# Substitutions in a nanobody against a bacterial deaminase

The target was bacterial 2-iminobutanoate/2-iminopropanoate deaminase.

Target sequence: MEGASIERQTELVLEQMKLCLETVGSSLDDVLKSNVYCTSVDKFAAVNAVYSRYFPSDPPARIFVCVPAWPGPFDIEIDCVAAA

Starting nanobody, numbered sequentially along the chain: QVQLQESGGGLVQAGGSLRLSCAASGSSISLRNVGWYRQAPGKEREFVAGILIADFTNYADSVKGRFTISRDNAKNTVYLQMNSLKPEDTAVYYCAVAPPGYISVSGYLEHLYAYWGQGTQVTVSS

Computed backbone of the complex, before any changes:
């Protein structure tokens, strides 16, 4: 898990976000805003490259935030607000 | 508006177990992120466990394997089963719920949660 690339971590997080959205009857297309959190600023380009594949044509409003640490095992976290 | 009330805290010997409850009223928590946090005296409030919209669960490393979060939608209640308790687990435990429409894949970040309970004291004696 901690050995996974930041790109792979980003894919896993976004796939999990898709499942959460589907559970409430929503989808990635209904995302109004997202916040992307990373442990280091030098990861933003790699994260953004993967992120762009999931939001290719009409991306939601988005903020990238660098945080020094958190309790979880991943180097990236994403949350969002979606229309149902 | 949702209101949260924790219960089930108390004094327990190290190695013992407690089950905390977080009863919600005013709105359903079945499709919302719910988390448990704790705060020991003189410490910052820290994440303990979260249950996400799709019932994925995440735990702080310090409680993984010992604590289990679960949800009973029929009772609009979230539980924290705490086993193998240690003196280090002594704290006030709070439950919290995210606003409707807010999605998180981990539940770790405190700013996710708009509504908080009053807390229940857990004291683990050695």
């Amino acid at each position: 898990m901690e050995g996974a690339s930041i790109e792979r971590q980003t894919e896993l997080v976004l796939e999990q976000m898709k499942l959460c959205l589907e559970t409430v009857g929503s989808s990635l297309d209904d995302v109004l805003k997202s916040n992307v959190y990373c442990t280091s600023v030098d990861k933003f380009a790699a994260v953004n490259a993967v992120y762009s594949r999931y939001f290719p044509s009409d991306p939601p409003a988005r903020i990238f935030v660098c945080v020094p640490a958190w309790p979880g095992p991943f180097d990236i976290e994403i949350d969002c607000v979606a229309a149902a | 508006q949702v209101q949260l009330q924790e219960s089930g805290g108390g004094l327990v010997q190290a190695g013992g177990s407690l089950r905390l409850s977080c009863a919600a009223s005013g709105s359903s928590i079945s499709l919302r992120n719910v988390g448990w946090y704790r705060q020991a005296p003189g410490k910052e409030r820290e994440f303990v466990a979260g249950i996400l919209i799709a019932d994925f669960t995440n735990y702080a490393d310090s409680v993984k394997g010992r604590f289990t979060i679960s949800r009973d939608n029929a009772k609009n209640t979230v539980y924290l089963q705490m086993n193998s308790l240690k003196p280090e687990d002594t704290a006030v435990y709070y439950c919290a719920v995210a606003p409707p429409g807010y999605i998180s894949v981990s539940g770790y970040l405190e700013h996710l949660y708009a509504y908080w309970g009053q807390g229940t004291q857990v004291t683990v004696s050695s």

All structures here were predicted, and every effect came from comparing a model's assessments of the interface, with nothing measured.

## L109R

Computed binding went up with L109R in CDR3. Leucine had rested against Y37 on a target strand. Arginine kept that contact and added a salt bridge to the target's E77, probably gaining because it could serve both an aromatic and an acidic neighbour. Although the binder's Y102 lost its hold on target D79, this variant became the reference, the design to beat.

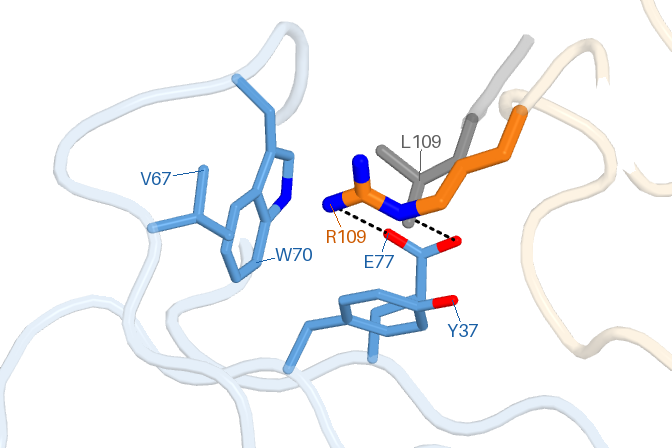
L109R near Y37, V67, W70 and E77, with the old side chain gray, the new one orange and target residues blue. Throughout, dashed lines are the polar contacts of just the one model drawn; the description keeps to bonds found in a majority of the models.

## A54N

A54N in CDR2 made no real difference to the score and was not kept. Alanine had touched L19 on the target helix, whereas asparagine touched C20. The binder's I53 and F56 gave up some helix contacts, so the larger side chain seemed only to rearrange the packing.

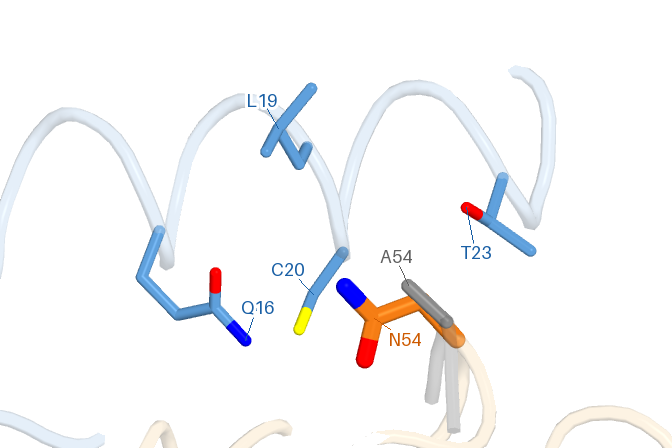
A54N beside target Q16, L19, C20 and T23.

## I53V

The I53V variant, also in CDR2, was superior by the score and became the reference. Valine met the same target helix residues as isoleucine: C20, T23 and V24. The smaller hydrophobe may have fitted more comfortably, but the contacts did not explain the gain.

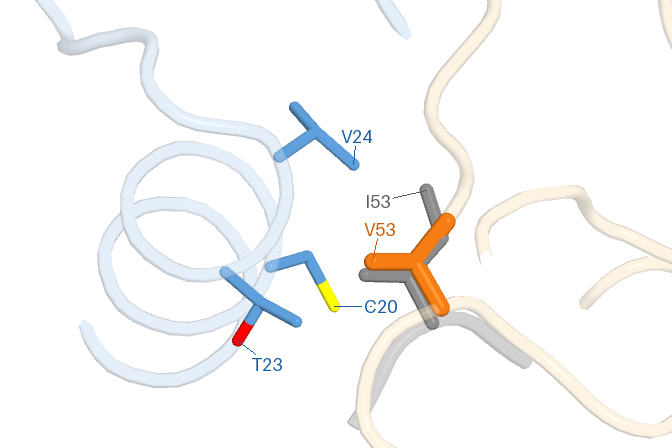
I53V with target C20, T23 and V24.

## Y108N

With Y108N in CDR3, the nanobody was expected to be a weaker binder, and tyrosine stayed. Its ring had lain against W70 and P71 in a target loop, while asparagine only grazed P71 and E77. The binder's framework residue F47 also lost P71. A small amide was probably a poor replacement for a broad face against those two rings.

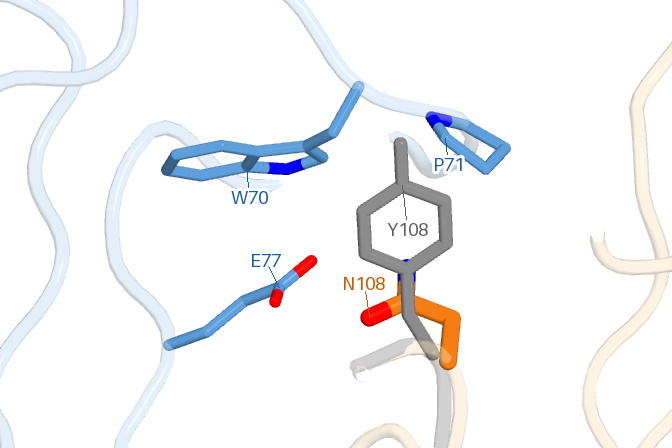
Y108N near target W70, P71 and E77.

## R109I

R109I lowered computed binding and was dropped. Isoleucine still met the target's Y37 but could not form the salt bridge to E77, and the binder's H111 lost its hydrogen bond to target D79. As with the original leucine, a branched aliphatic side chain seemed to use only part of this site.

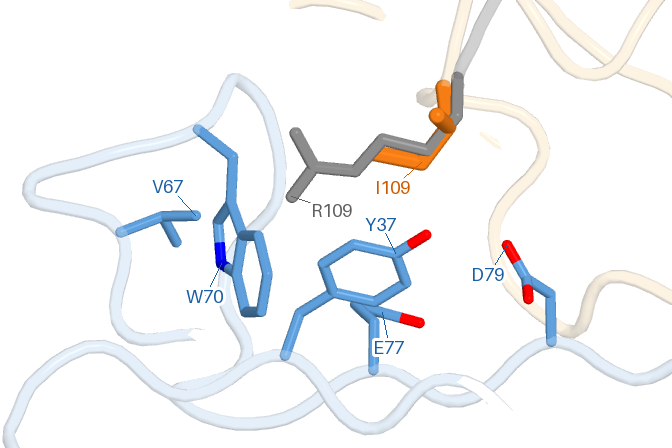
R109I among target Y37, V67, W70, E77 and D79.

## S104D

S104D in CDR3 was far inferior by the score and was discarded. Serine had made only light contact with the target strand at E77, I78 and D79. With aspartate, the model could not place the nanobody reliably, so there were no new contacts to interpret. Extra bulk and a negative charge beside two target carboxylates were plausible causes.

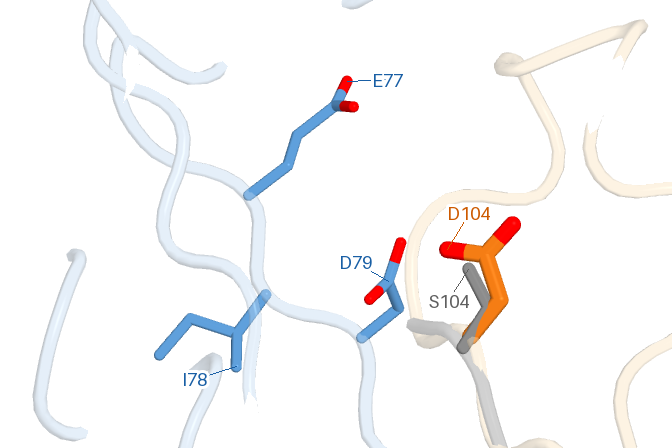
S104D beside target E77, I78 and D79.

## I103L

Computed binding rose with I103L in CDR3, which was carried forward. Isoleucine had contacted the target's C80 and shared a backbone hydrogen bond with it. Leucine preserved both and also reached M17, C20 and L21 on the target helix. Moving the branch one carbon outward apparently let it fill the hydrophobic space between strand and helix.

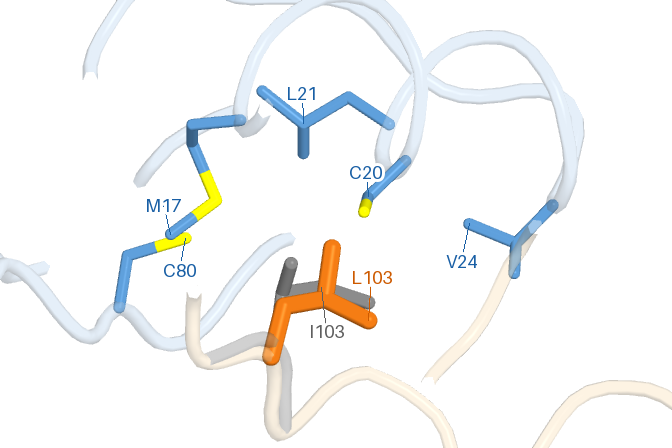
I103L with target M17, C20, L21, V24 and C80.

## A54T, F56T and V105I

Combining A54T and F56T in CDR2 with V105I in CDR3 left the score about level, and the reference stood. T54 added target C20 to alanine's contact with L19, but T56 abandoned the phenylalanine's contacts with target Q16, L19 and C20. I105 kept most of valine's packing and its backbone bond to target I78, while losing the hydrogen bond to Q16. Gains and losses may have cancelled, though the individual effects could not be separated.

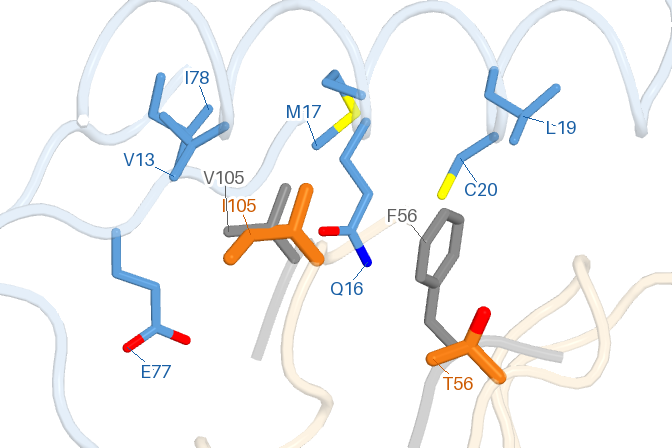
V105I and F56T with target V13, Q16, M17, L19, C20, E77 and I78.

## N33D

Computed binding was essentially unchanged by N33D in CDR1, so it was not adopted here. Neither asparagine nor aspartate made a lasting contact with the target, which probably explained why the added charge mattered so little.

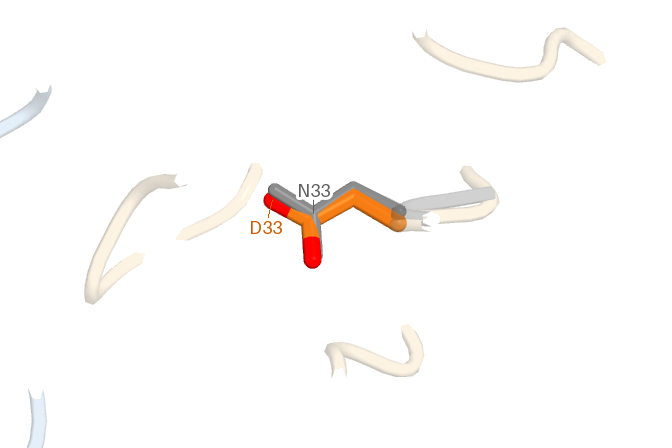
N33D, with no target residue close enough to be drawn.

## G101V

G101V in CDR3 was expected to give a much weaker binder and was rejected. Valine retained glycine's backbone hydrogen bond to target A82 and even added contact with V81. Elsewhere, however, the binder's F47, L103 and V105 lost target P71, M17 and E77, respectively. A branch so close to the backbone may have shifted how the loop sat.

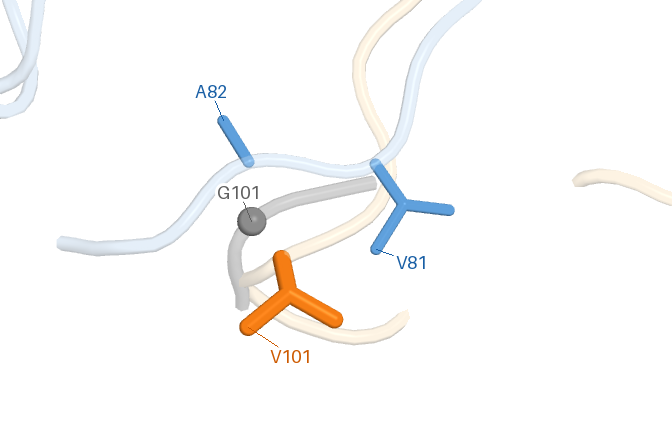
G101V next to target V81 and A82.

## V105A

Computed binding fell sharply with V105A, and valine was retained. It had nestled between V13, Q16 and M17 of the target helix and E77 and I78 of the strand. Alanine kept the backbone's hydrogen bonds to Q16 and I78 but lost all that packing, suggesting that this position depended on hydrophobic bulk as well as backbone pairing.

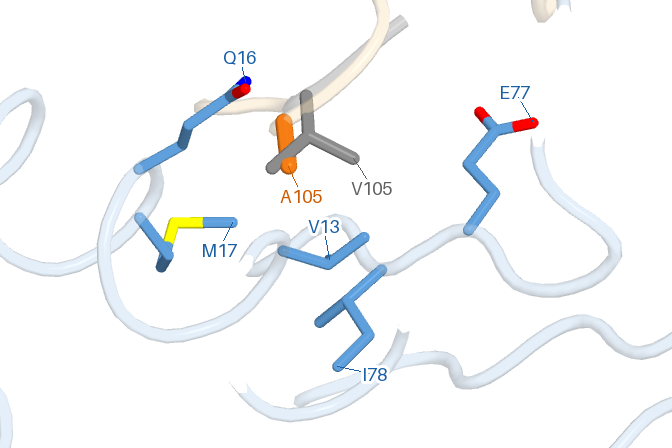
V105A among target V13, Q16, M17, E77 and I78.

## G101Y

The G101Y variant was on a par with the reference by the score and was not taken forward. Tyrosine kept the backbone bond to target A82 and reached V24 and A84 without disturbing other contacts. Size alone therefore seemed not to be valine's problem, since a larger residue without branching at the beta carbon was tolerated.

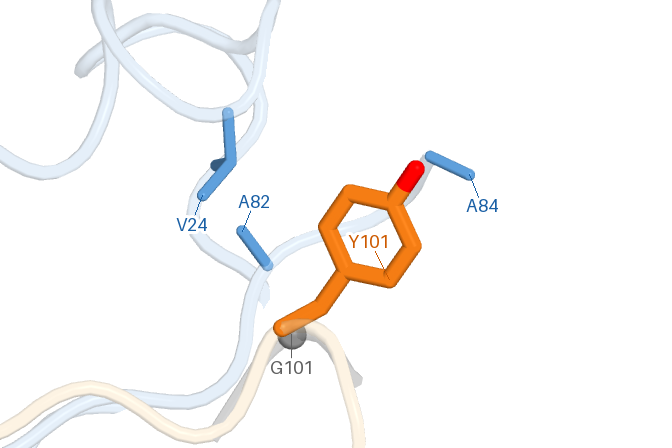
G101Y with target V24, A82 and A84.

## Y108W

Y108W proved inferior by the score, so tyrosine again stayed. Tryptophan preserved the contacts with target W70 and P71 and added packing and a hydrogen bond at E77. Yet the binder's F47 lost P71, just as it had with asparagine. Tyrosine may have been the right size to let both binder residues meet that loop.

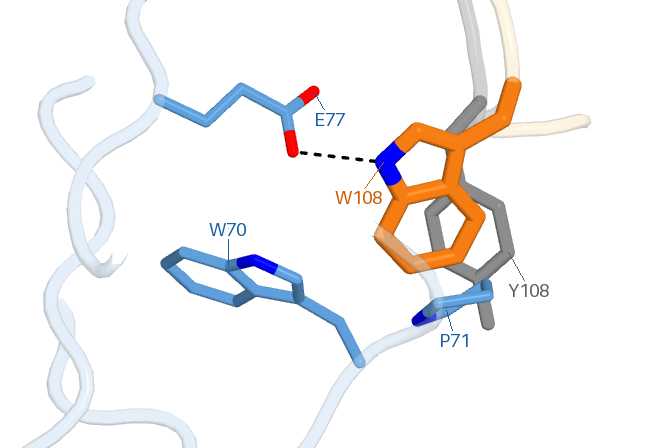
Y108W against target W70, P71 and E77.

## L52F, Y59F and R109G

L52F and Y59F in CDR2, together with R109G, sent computed binding far down, and none was kept. Position 52 lost a faint contact with target Q16, and position 59 still only brushed target P71. Glycine gave up arginine's packing against target Y37 and E77 along with the salt bridge, while the binder's V105 loosened from the helix. Emptying position 109 was the likeliest cause, but it was not tested alone.

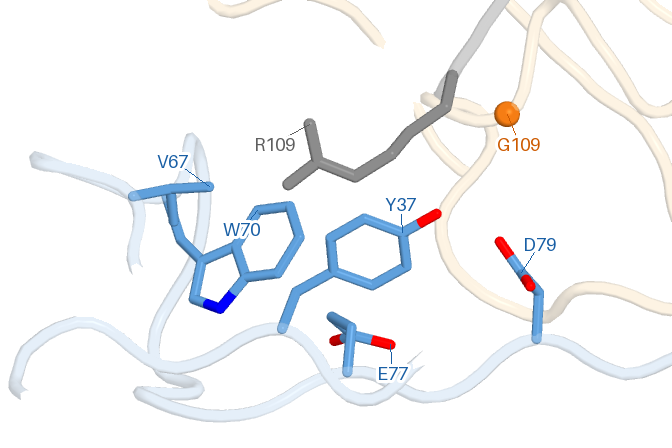
R109G near target Y37, V67, W70, E77 and D79.

## N33D, V105I and R109F

The variant with N33D, V105I and R109F was expected to be a stronger binder, and all three entered the reference. D33 remained away from the target. I105 kept valine's helix contacts and backbone bonds, exchanged packing against target E77 and I78 for F74, and gained a backbone hydrogen bond to E77. F109 sacrificed the salt bridge but extended its contacts from target Y37 and E77 to V67 and W70.

Broad aromatic packing may thus have replaced the charge pair. Still, no single substitution could be credited: N33D had been neutral alone, and the other two were never isolated.

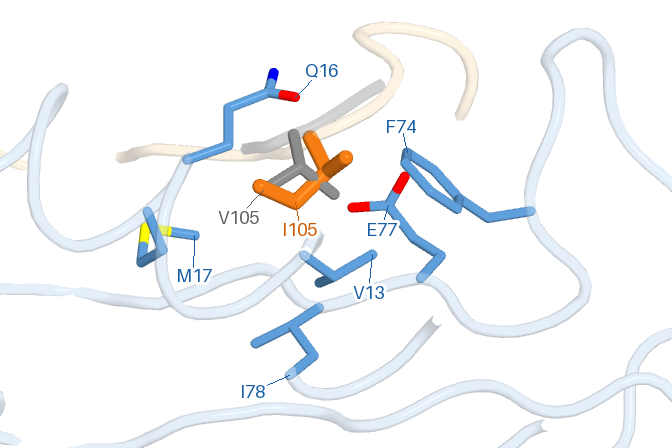
V105I with target V13, Q16, M17, F74, E77 and I78.

## S104F

S104F drove computed binding steeply down, and the reference was unchanged. Serine now sat against target D79, whereas phenylalanine only skimmed I78 and D79. The binder's flanking L103 and I105 lost target M17 and F74, and its N58 lost P71. Taken with the aspartate result, this suggested little room for anything larger than serine.

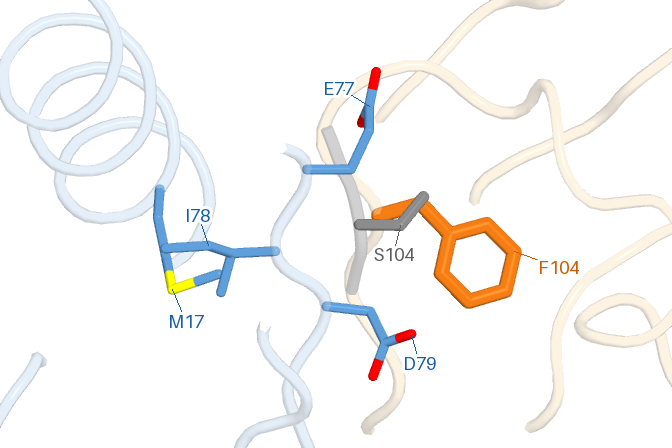
S104F near target M17, E77, I78 and D79.

## The best design and what the target wants

The best design carried N33D, I53V, I103L, V105I and R109F. It was far superior to the start by the score, with a confidently predicted interface.

Final sequence: QVQLQESGGGLVQAGGSLRLSCAASGSSISLRDVGWYRQAPGKEREFVAGILVADFTNYADSVKGRFTISRDNAKNTVYLQMNSLKPEDTAVYYCAVAPPGYLSISGYFEHLYAYWGQGTQVTVSS

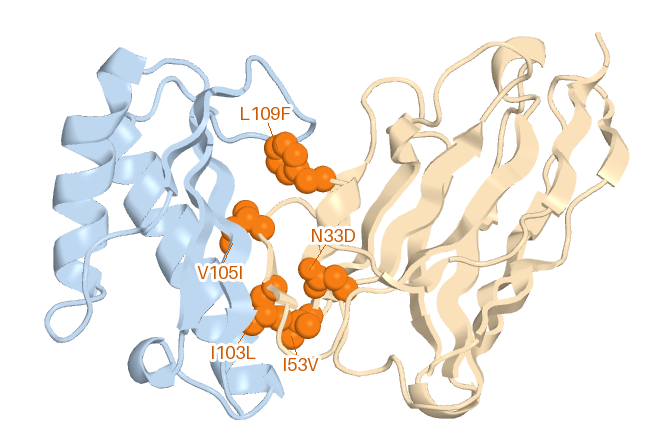
The whole final complex, with the target pale blue, the binder pale orange and side chains that differ from the start as orange spheres.

The predictions favored a CDR3 that paired its backbone with the target strand, binding A82, C80 and I78 through binder positions 101, 103 and 105. Leucine at 103 and valine or isoleucine at 105 supplied hydrophobic bulk against the target helix, with a small serine between them. Binder position 109 did best reaching beyond target Y37, as arginine paired with E77 or, in combination, as phenylalanine extending to V67 and W70. Tyrosine was preferred at binder position 108, against target W70 and P71, and valine at 53, against the helix. The binder's F47, F56 and H111 added further contacts, while positions 33 and 54 appeared tolerant.

The predictions argued against acidic or bulky residues at binder position 104, valine at 101, alanine at 105, asparagine or tryptophan at 108, and leucine, isoleucine or probably glycine at 109. New local contacts were no guarantee of better computed binding, especially when they came with losses elsewhere in the interface.